Nanobody design against an RloB domain-containing protein

The target is an RloB domain-containing protein from Pseudomonadota: MRRQPAALRPQRTTVLLVGEGYAEEAFLRHLRALYALRGGGVAVSVANARGKGAAHVVDYAIRKLREGDYDLRLALLDADVDWTVGVQKRAREARIDVIACDPCLEALLLRVHDMPLREGLASRQLKSLFEKEFSLPADDERIYERHFGRERLEQARERLEQLDRLLHAVTGAA

Starting nanobody, numbered sequentially along the chain: QVQLQESGGGLVQAGGSLRLSCAASGNTSRLRIMGWYRQAPGKEREFVAAILRGGGAVYADSVKGRFTISRDNAKNTVYLQMNSLKPEDTAVYYCASISGDYWGQGTQVTVSS

The predicted pose of the binder on its target:
């Protein structure tokens, strides 16, 4: 039984986070700023798939893996379009952890503020309600500094599994 | 600990108007988002409108432009103004907390042709 010597250079844990669009990108960059300190043991790359539907996001993430290898791979996407069994299988085969927000990211963000919304609202209605509540859309990065600070996220992760999984990924603790 | 009571339903002719009210009693401090759902005979309950405590509102596409949701936080009451009513609007209308914790008993709205 052989162990690697501790003196061999440990690489920083490399994390790929792929967002479906600009709102996911803004949120992921905010989480990176809060949790992935420069000079720490984690290197977090955030990418924006700029596409519609879960299939596009997963395929984009798979293509990004050709540009570099990553220890942890996560896609943040909306569940309302294209979240099929086939897409889920491709993500598993590529070892991409998927956080599929139901129906969309704004639903998760509202839950962070203890504002769960009933099923039956469409993504468009949830996005409108979000903007009316916070006075900014979810793709405006200023909303995250104002309303989604570390203290609130730490409190919310205790009750929100998807948020907790996302924060674990950003810190390199899969 | 919260009770919701709808009122204002009834029979109205197509093209007419009706105003529903939903009075909330009990510990109403948790009613941040209130709304209306409706259920027609033989159909699933569907979303109609929702309103934030601050007054921002969203609507189902089928009622947008015809229905207006509003609230009076001092009276703990939510309203649904229904204009240009159609026979397709015939349903039992339920007031609800959007979280689903609390529902009213429903009020019948019947729109005759």
């Amino acid at each position: 039984m052989r162990r690697q010597p501790a003196a061999l250079r440990p690489q920083r844990t490399t994390v790929l986070l792929v967002g479906e669009g600009y709102a996911e990108e803004a949120f992921l960059r905010h989480l990176r700023a809060l949790y992935a300190l420069r000079g720490g043991g984690v290197a977090v790359s955030v990418a924006n798939a700029r596409g519609k539907g879960a299939a596009h996001v997963v395929d984009y993430a798979i293509r990004k893996l050709r540009e570099g290898d990553y220890d942890l791979r996560l896609a943040l996407l909306d569940a309302d379009v294209d979240w099929t069994v086939g897409v889920q299988k491709r993500a598993r085969e590529a070892r991409i952890d998927v956080i599929a927000c139901d129906p969309c990211l704004e639903a998760l963000l509202l839950r962070v503020h203890d504002m769960p919304l009933r099923e039956g609202l469409a993504s468009r209605q949830l996005k409108s309600l979000f903007e009316k509540e916070f006075s900014l859309p979810a793709d405006d990065e200023r909303i995250y500094e104002r309303h989604f600070g570390r203290e609130r996220l730490e409190q919310a992760r205790e009750r929100l599994e998807q948020l907790d999984r996302l924060l674990h990924a950003v810190t390199g603790a899969a | 600990q919260v009770q919701l009571q709808e009122s204002g339903g009834g029979l109205v002719q197509a093209g007419g108007s009706l105003r529903l009210s939903c009075a909330a009693s009990g510990n109403t401090s948790r009613l941040r988002i209130m709304g209306w759902y409706r259920q027609a005979p033989g159909k699933e309950r569907e979303f109609v409108a929702a309103i934030l405590r601050g007054g921002g509102a969203v609507y189902a596409d089928s009622v947008k432009g015809r229905f207006t949701i509003s609230r009076d936080n001092a009276k703990n009451t939510v309203y649904l103004q229904m204009n240009s009513l159609k026979p397709e609007d015939t349903a039992v209308y339920y007031c609800a907390s959007i979280s689903g914790d609390y529902w009213g008993q429903g009020t019948q709205v019947t729109v005759s042709s």

All structures and outcomes here come from computed predictions, and no affinity has been measured.

Candidate 1 pairs p.Arg32Lys in the binder's CDR1 with p.Ser99Thr in CDR3. Arg32 hydrogen-bonds to the backbone of target His113 and rests against Met115, while Ser99 grazes target Pro116. For binding to the target, the pair is predicted to be very harmful, and no reliable pose emerges. Lysine keeps the charge but may miss arginine's hydrogen-bonding geometry, although either substitution could be responsible. The starting design remains the parent sequence, the best so far, on which each candidate is built.

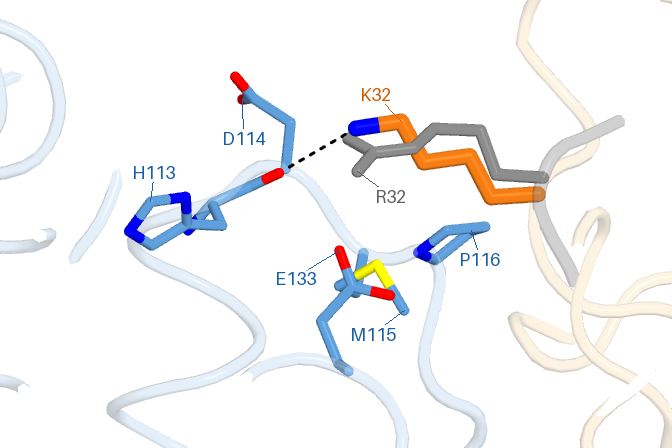
p.Arg32Lys near target His113 and Met115, with the old side chain gray, the new one orange and target residues blue. Here and below, any dashes link polar atoms that lie close in one sampled model; the description keeps to bonds found in a majority of the models.

Candidate 2 carries p.Gly56His in CDR2, where the glycine only brushes target Lys132. The predicted effect is strongly unfavorable. The model cannot place this binder with confidence, but the loop may need glycine's backbone freedom or lack room for a ring.

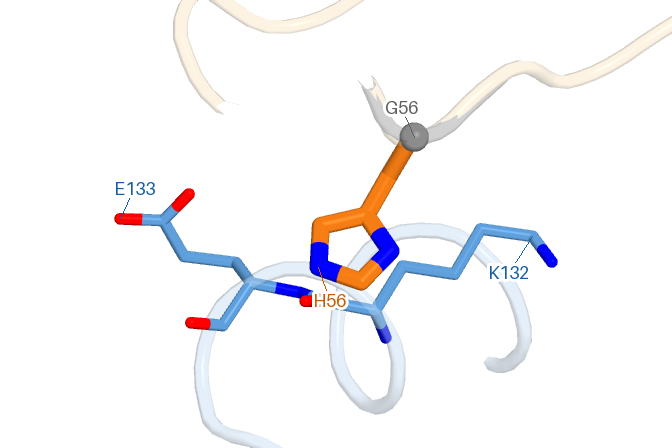
p.Gly56His overlaid on the parent's pose, near target Lys132 and Glu133.

Candidate 3 carries p.Gly100Leu in CDR3, at a residue in marginal contact with target Arg118. The call is that predicted binding goes down. The pose is uncertain, and so light a contact explains little; a side chain here might change the shape of this short loop.

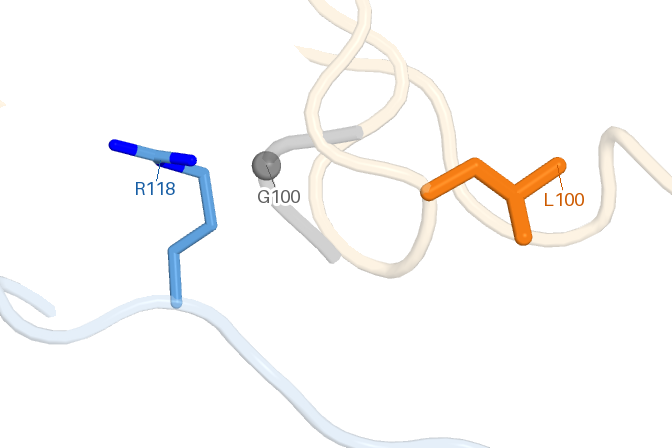
p.Gly100Leu overlaid on the parent's pose, beside target Arg118.

Candidate 4 combines p.Leu52Tyr in CDR2 with p.Ile98Gln in CDR3. Leu52 lies against Leu129, Lys132 and Glu133 of a target helix, and Ile98 against Leu117 and Arg118 of a target loop. In the model, this form performs far worse than the parent sequence and has no dependable pose. Tyrosine may crowd the helix and glutamine may weaken a nonpolar contact, but their effects cannot be separated.

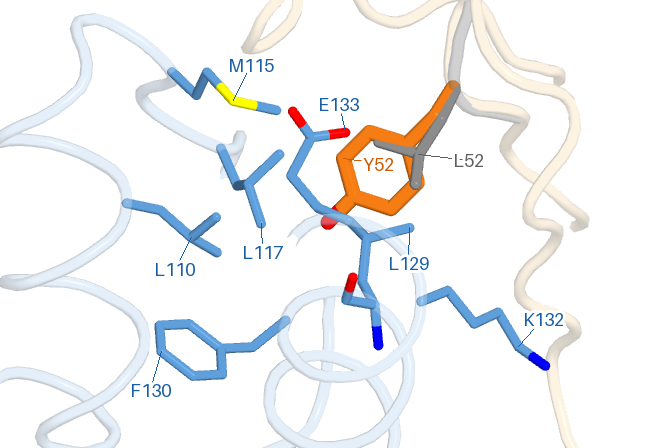
p.Leu52Tyr overlaid on the parent's pose, among target Leu129, Lys132 and Glu133.

Candidate 5 alters neighboring CDR3 residues with p.Ser99Gly and p.Gly100Arg. The originals lightly touch target Pro116 and Arg118, respectively. The variant is predicted to bind much worse, and its placement is unresolved. Moving the glycine could reshape the loop, and the new arginine could repel target Arg118.

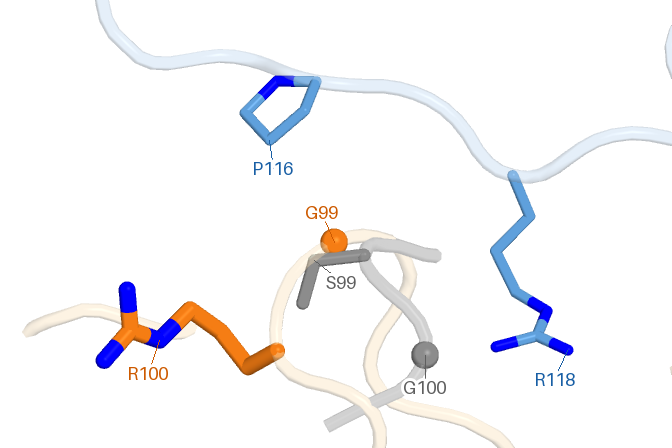
p.Ser99Gly and p.Gly100Arg overlaid on the parent's pose, near target Pro116 and Arg118.

Candidate 6 joins p.Arg32Leu to p.Tyr59Phe in CDR2. Arg32 contacts target His113 and Met115, and the backbone of Tyr59 hydrogen-bonds to target Gln125. Modeling suggests that the binder loses much of its affinity, with no trustworthy pose. Phenylalanine could still make a backbone bond, whereas leucine cannot replace arginine's side-chain bond, so position 32 is the likelier, though unproven, cause.

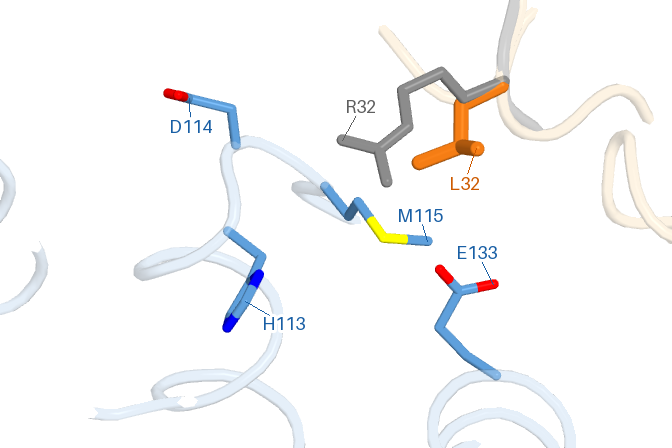
p.Arg32Leu overlaid on the parent's pose, near target His113 and Met115.

Candidate 7 has p.Ile33Thr in CDR1 and p.Val58Phe in CDR2. Ile33 meets target Met115 and Leu117, while Val58 sits on the target helix at Gln125, Ser128 and Leu129. Together the substitutions are predicted to be highly detrimental. No clear binding mode is found; a polar group on a hydrophobic patch and a large ring against the helix are both plausible causes.

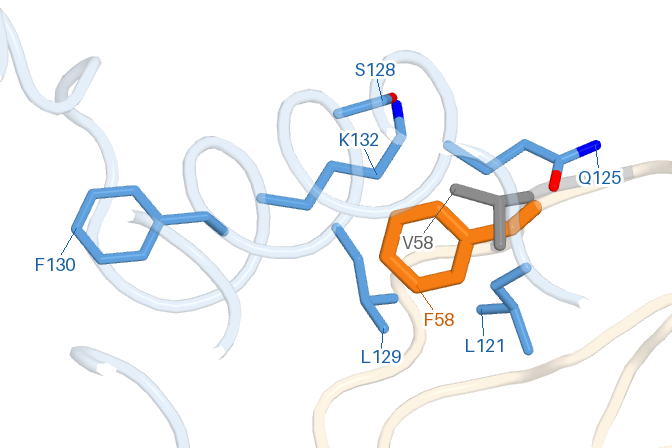
p.Val58Phe overlaid on the parent's pose, facing target Gln125, Ser128 and Leu129.

Candidate 8 carries p.Leu52Ile alone, replacing the leucine that contacts target Leu129, Lys132 and Glu133 with its isomer. The computed result is sharply unfavorable, and the new contacts cannot be read reliably. Since size and hydrophobicity are essentially unchanged, the site appears sensitive to side-chain shape.

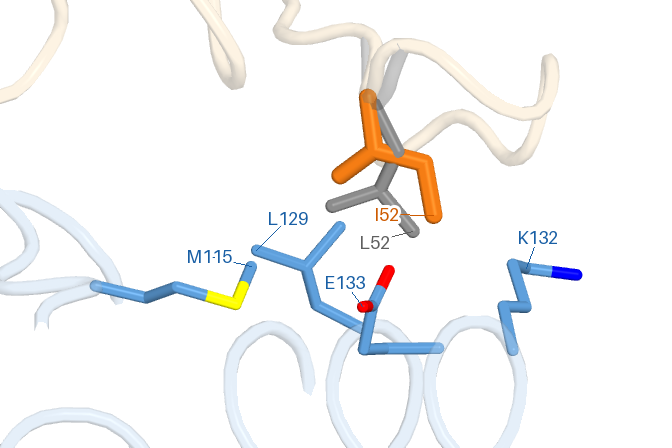
p.Leu52Ile overlaid on the parent's pose, near target Leu129, Lys132 and Glu133.

Candidate 9 puts a polar side chain, p.Gly100Gln, where the glycine skims target Arg118. Here predicted binding falls steeply, and the pose is in doubt. With both leucine and glutamine disfavored, the loss of glycine may matter more than the polarity of its replacement.

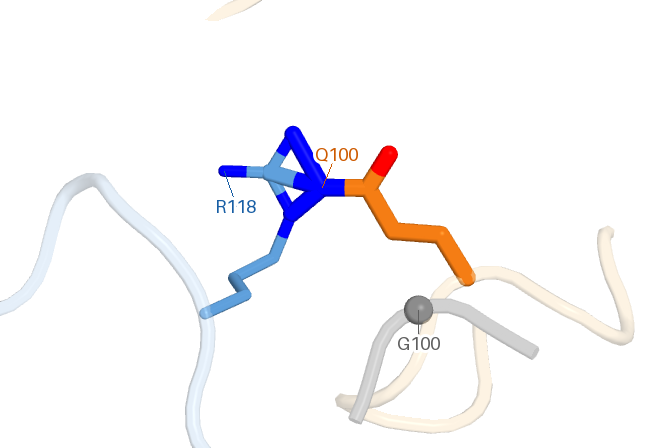
p.Gly100Gln beside target Arg118.

Candidate 10 combines p.Ile33Leu and p.Val58His. The old residues touch target Met115 and Leu117, and target Gln125, Ser128 and Leu129, respectively. This form is expected to perform far below the parent sequence and yields no convincing complex. Both substitutions remove a β-branched side chain, which may spoil the fit at either site.

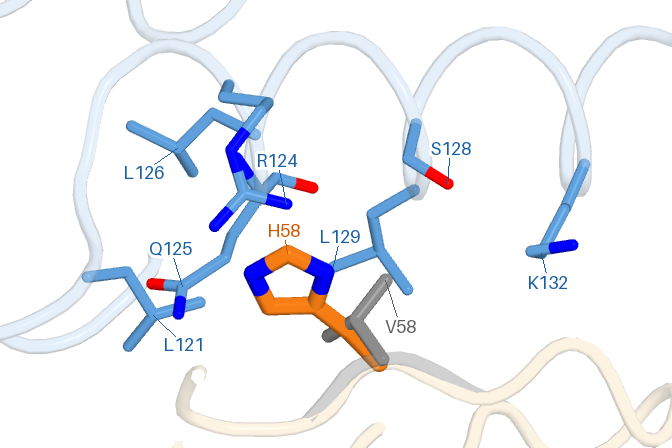
p.Val58His overlaid on the parent's pose, near target Gln125, Ser128 and Leu129.

Candidate 11 carries only p.Val58Tyr, at the valine resting on target Gln125, Ser128 and Leu129. The variant probably binds far worse, according to the model, which settles on no firm pose. A ring at position 58 is thus enough to cause a large predicted loss, perhaps for lack of space against the helix. The same may apply to the earlier phenylalanine and histidine.

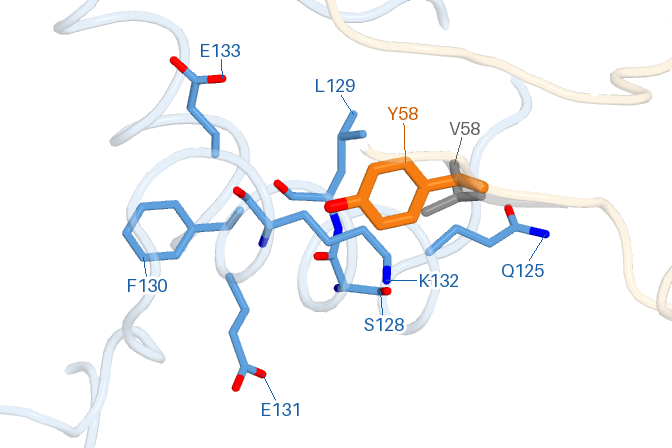
p.Val58Tyr overlaid on the parent's pose, along target Gln125, Ser128, Leu129 and Lys132.

Candidate 12 carries p.Leu52Asn, exchanging the leucine beside target Leu129, Lys132 and Glu133 for an amide of similar outline. Modeling indicates a large loss of affinity and leaves the orientation uncertain. Asparagine is presumably a poor partner for target Leu129 and the aliphatic stems of the two charged residues.

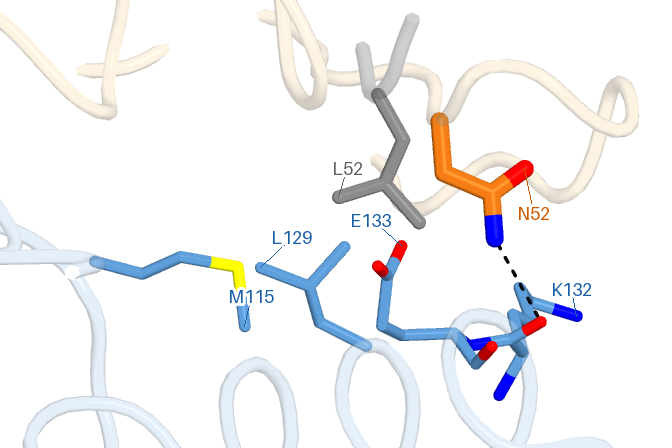
p.Leu52Asn near target Leu129, Lys132 and Glu133.

Candidate 13 pairs p.Ser97Asn and p.Ile98Ala in CDR3. Ser97 has a faint contact with target Arg118, and Ile98 leans on target Leu117 and Arg118. The pair is predicted to do severe harm to binding, and no pose is credible. Alanine removes most of the nonpolar surface at position 98, a possible reason, though the asparagine may contribute.

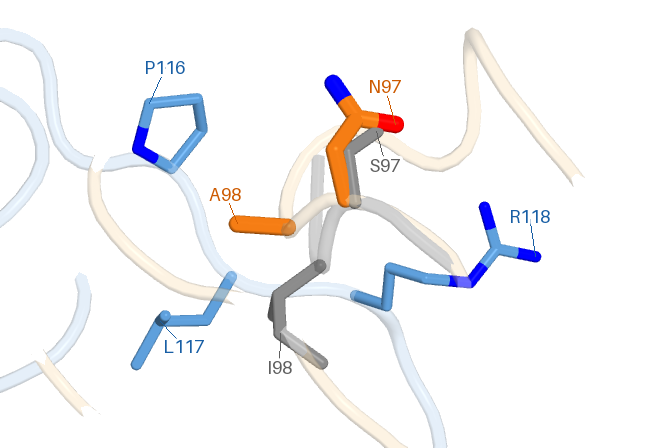
p.Ile98Ala and p.Ser97Asn overlaid on the parent's pose, near target Pro116, Leu117 and Arg118.

Candidate 14 carries p.Gly100His, again at the glycine just within reach of target Arg118. The modeled effect is unfavorable, with no well-defined pose. Aliphatic, amide and aromatic replacements all fall short, suggesting that the loop needs glycine's small size or flexibility.

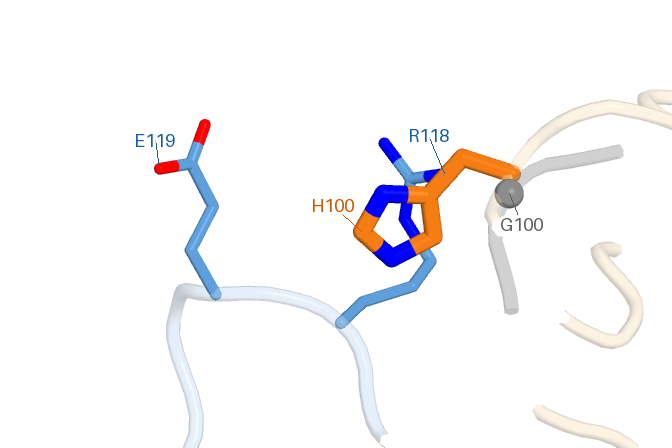
p.Gly100His overlaid on the parent's pose, near target Arg118 and Glu119.

Candidate 15 carries p.Leu52Val, shortening the side chain that meets target Leu129, Lys132 and Glu133. Predicted binding goes up, and this becomes the parent sequence. Val52 keeps target Lys132 and Glu133 but no longer reaches Leu129. Binder Val58 gains contact with target Lys132, and Ser99 with target Met115, while Arg32 loses its bond to the target His113 backbone. A smaller nonpolar residue may let CDR2 settle against the helix in a way that the larger isoleucine and tyrosine, or the polar asparagine, do not.

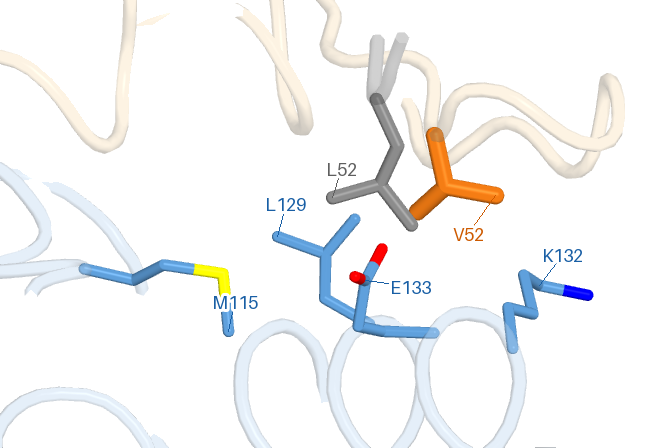
p.Leu52Val near target Leu129, Lys132 and Glu133.

Candidate 16 adds p.Ser29Arg in CDR1 and p.Ile98Phe in CDR3. In the current parent, Ser29 has no consistent target contact and Ile98 only grazes target Pro116 and Arg118. This form is predicted to perform far better than the parent sequence, and both substitutions are kept. Phe98 nestles among target Met115, Leu117, Leu121 and Leu129, while Arg29 still has no lasting contact. Binder Arg32 now packs against and hydrogen-bonds to target His113, though it also nears the like-charged Arg152. Binder Tyr37 and Trp103 release target Arg118, and Ser99 leaves target Met115. The ring filling a hydrophobic patch is the likely reason for the gain, but neither substitution is tested alone.

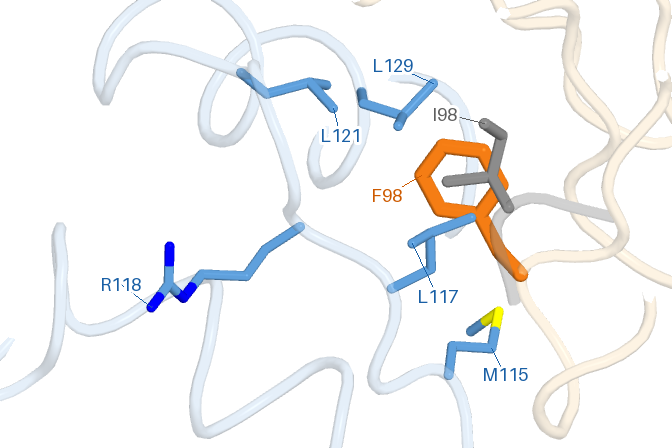
p.Ile98Phe among target Met115, Leu117, Leu121 and Leu129.

Candidate 17 combines p.Ile33Pro and p.Ser97Tyr. Ile33 now contacts target Met115, Leu129 and Glu133, and Ser97 just touches target Leu117. The variant is expected to bind much more weakly and cannot be positioned reliably. Proline may distort the backbone next to binder Arg32, or tyrosine may crowd CDR3.

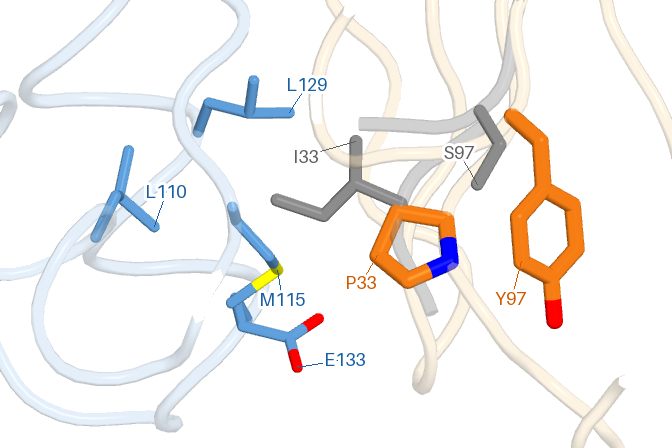
p.Ile33Pro and p.Ser97Tyr overlaid on the parent's pose, with target Met115, Leu129 and Glu133.

Candidate 18 carries p.Ile33Trp alone, at the isoleucine set against target Met115, Leu129 and Glu133. Modeling points to a major loss of affinity, without a secure pose. Tryptophan is probably too large for this site. The earlier threonine, leucine and proline candidates also fit a preference for isoleucine's shape, though each includes a second substitution.

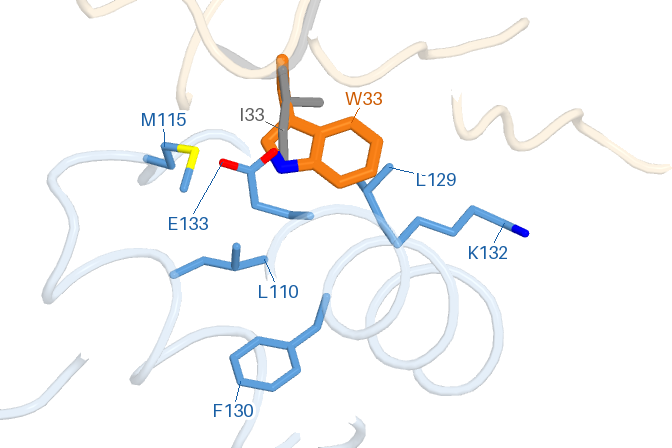
p.Ile33Trp overlaid on the parent's pose, near target Met115, Leu129 and Glu133.

The best design overall is candidate 16, carrying p.Ser29Arg, p.Leu52Val and p.Ile98Phe. It has a confidently modeled interface and is predicted to bind far better than the starting nanobody.

Final sequence: QVQLQESGGGLVQAGGSLRLSCAASGNTRRLRIMGWYRQAPGKEREFVAAIVRGGGAVYADSVKGRFTISRDNAKNTVYLQMNSLKPEDTAVYYCASFSGDYWGQGTQVTVSS

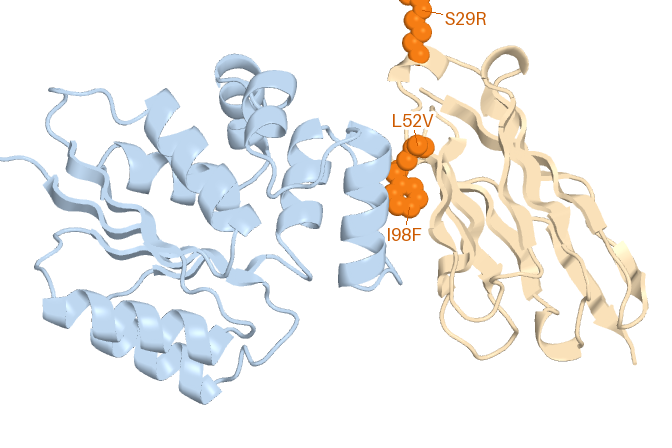
The final complex, with the target pale blue, the binder pale orange and the side chains that differ from the start as orange spheres.

The predictions favor a binder that covers the target's hydrophobic Met115, Leu117, Leu121 and Leu129, with an aromatic Phe98 reaching across this patch and Ile33 beside it. Along the target helix from Gln125 to Glu133, they favor compact nonpolar side chains, valine at both binder positions 52 and 58. The nanobody framework extends the interface, with Tyr37 and Trp103 on target Leu117, and Phe47 on target Gly120, Leu121 and Gln125.

Polar contacts surround this core in the final model. Binder Arg32 hydrogen-bonds to target His113 and forms a salt bridge with Glu133, while binder Arg45 and Asp61 pair with target Glu119 and Arg124, respectively. The backbones of binder Tyr59 and Gly100 bond to target Gln125 and Asp114, respectively.

The predictions argue against replacing binder Gly56 with histidine or Gly100 with a large residue, against rings at 33 or 58, and against isoleucine or asparagine at 52. On the weaker evidence of paired substitutions, they also disfavor giving up Arg32, tyrosine at 52, and a small or polar side chain at 98.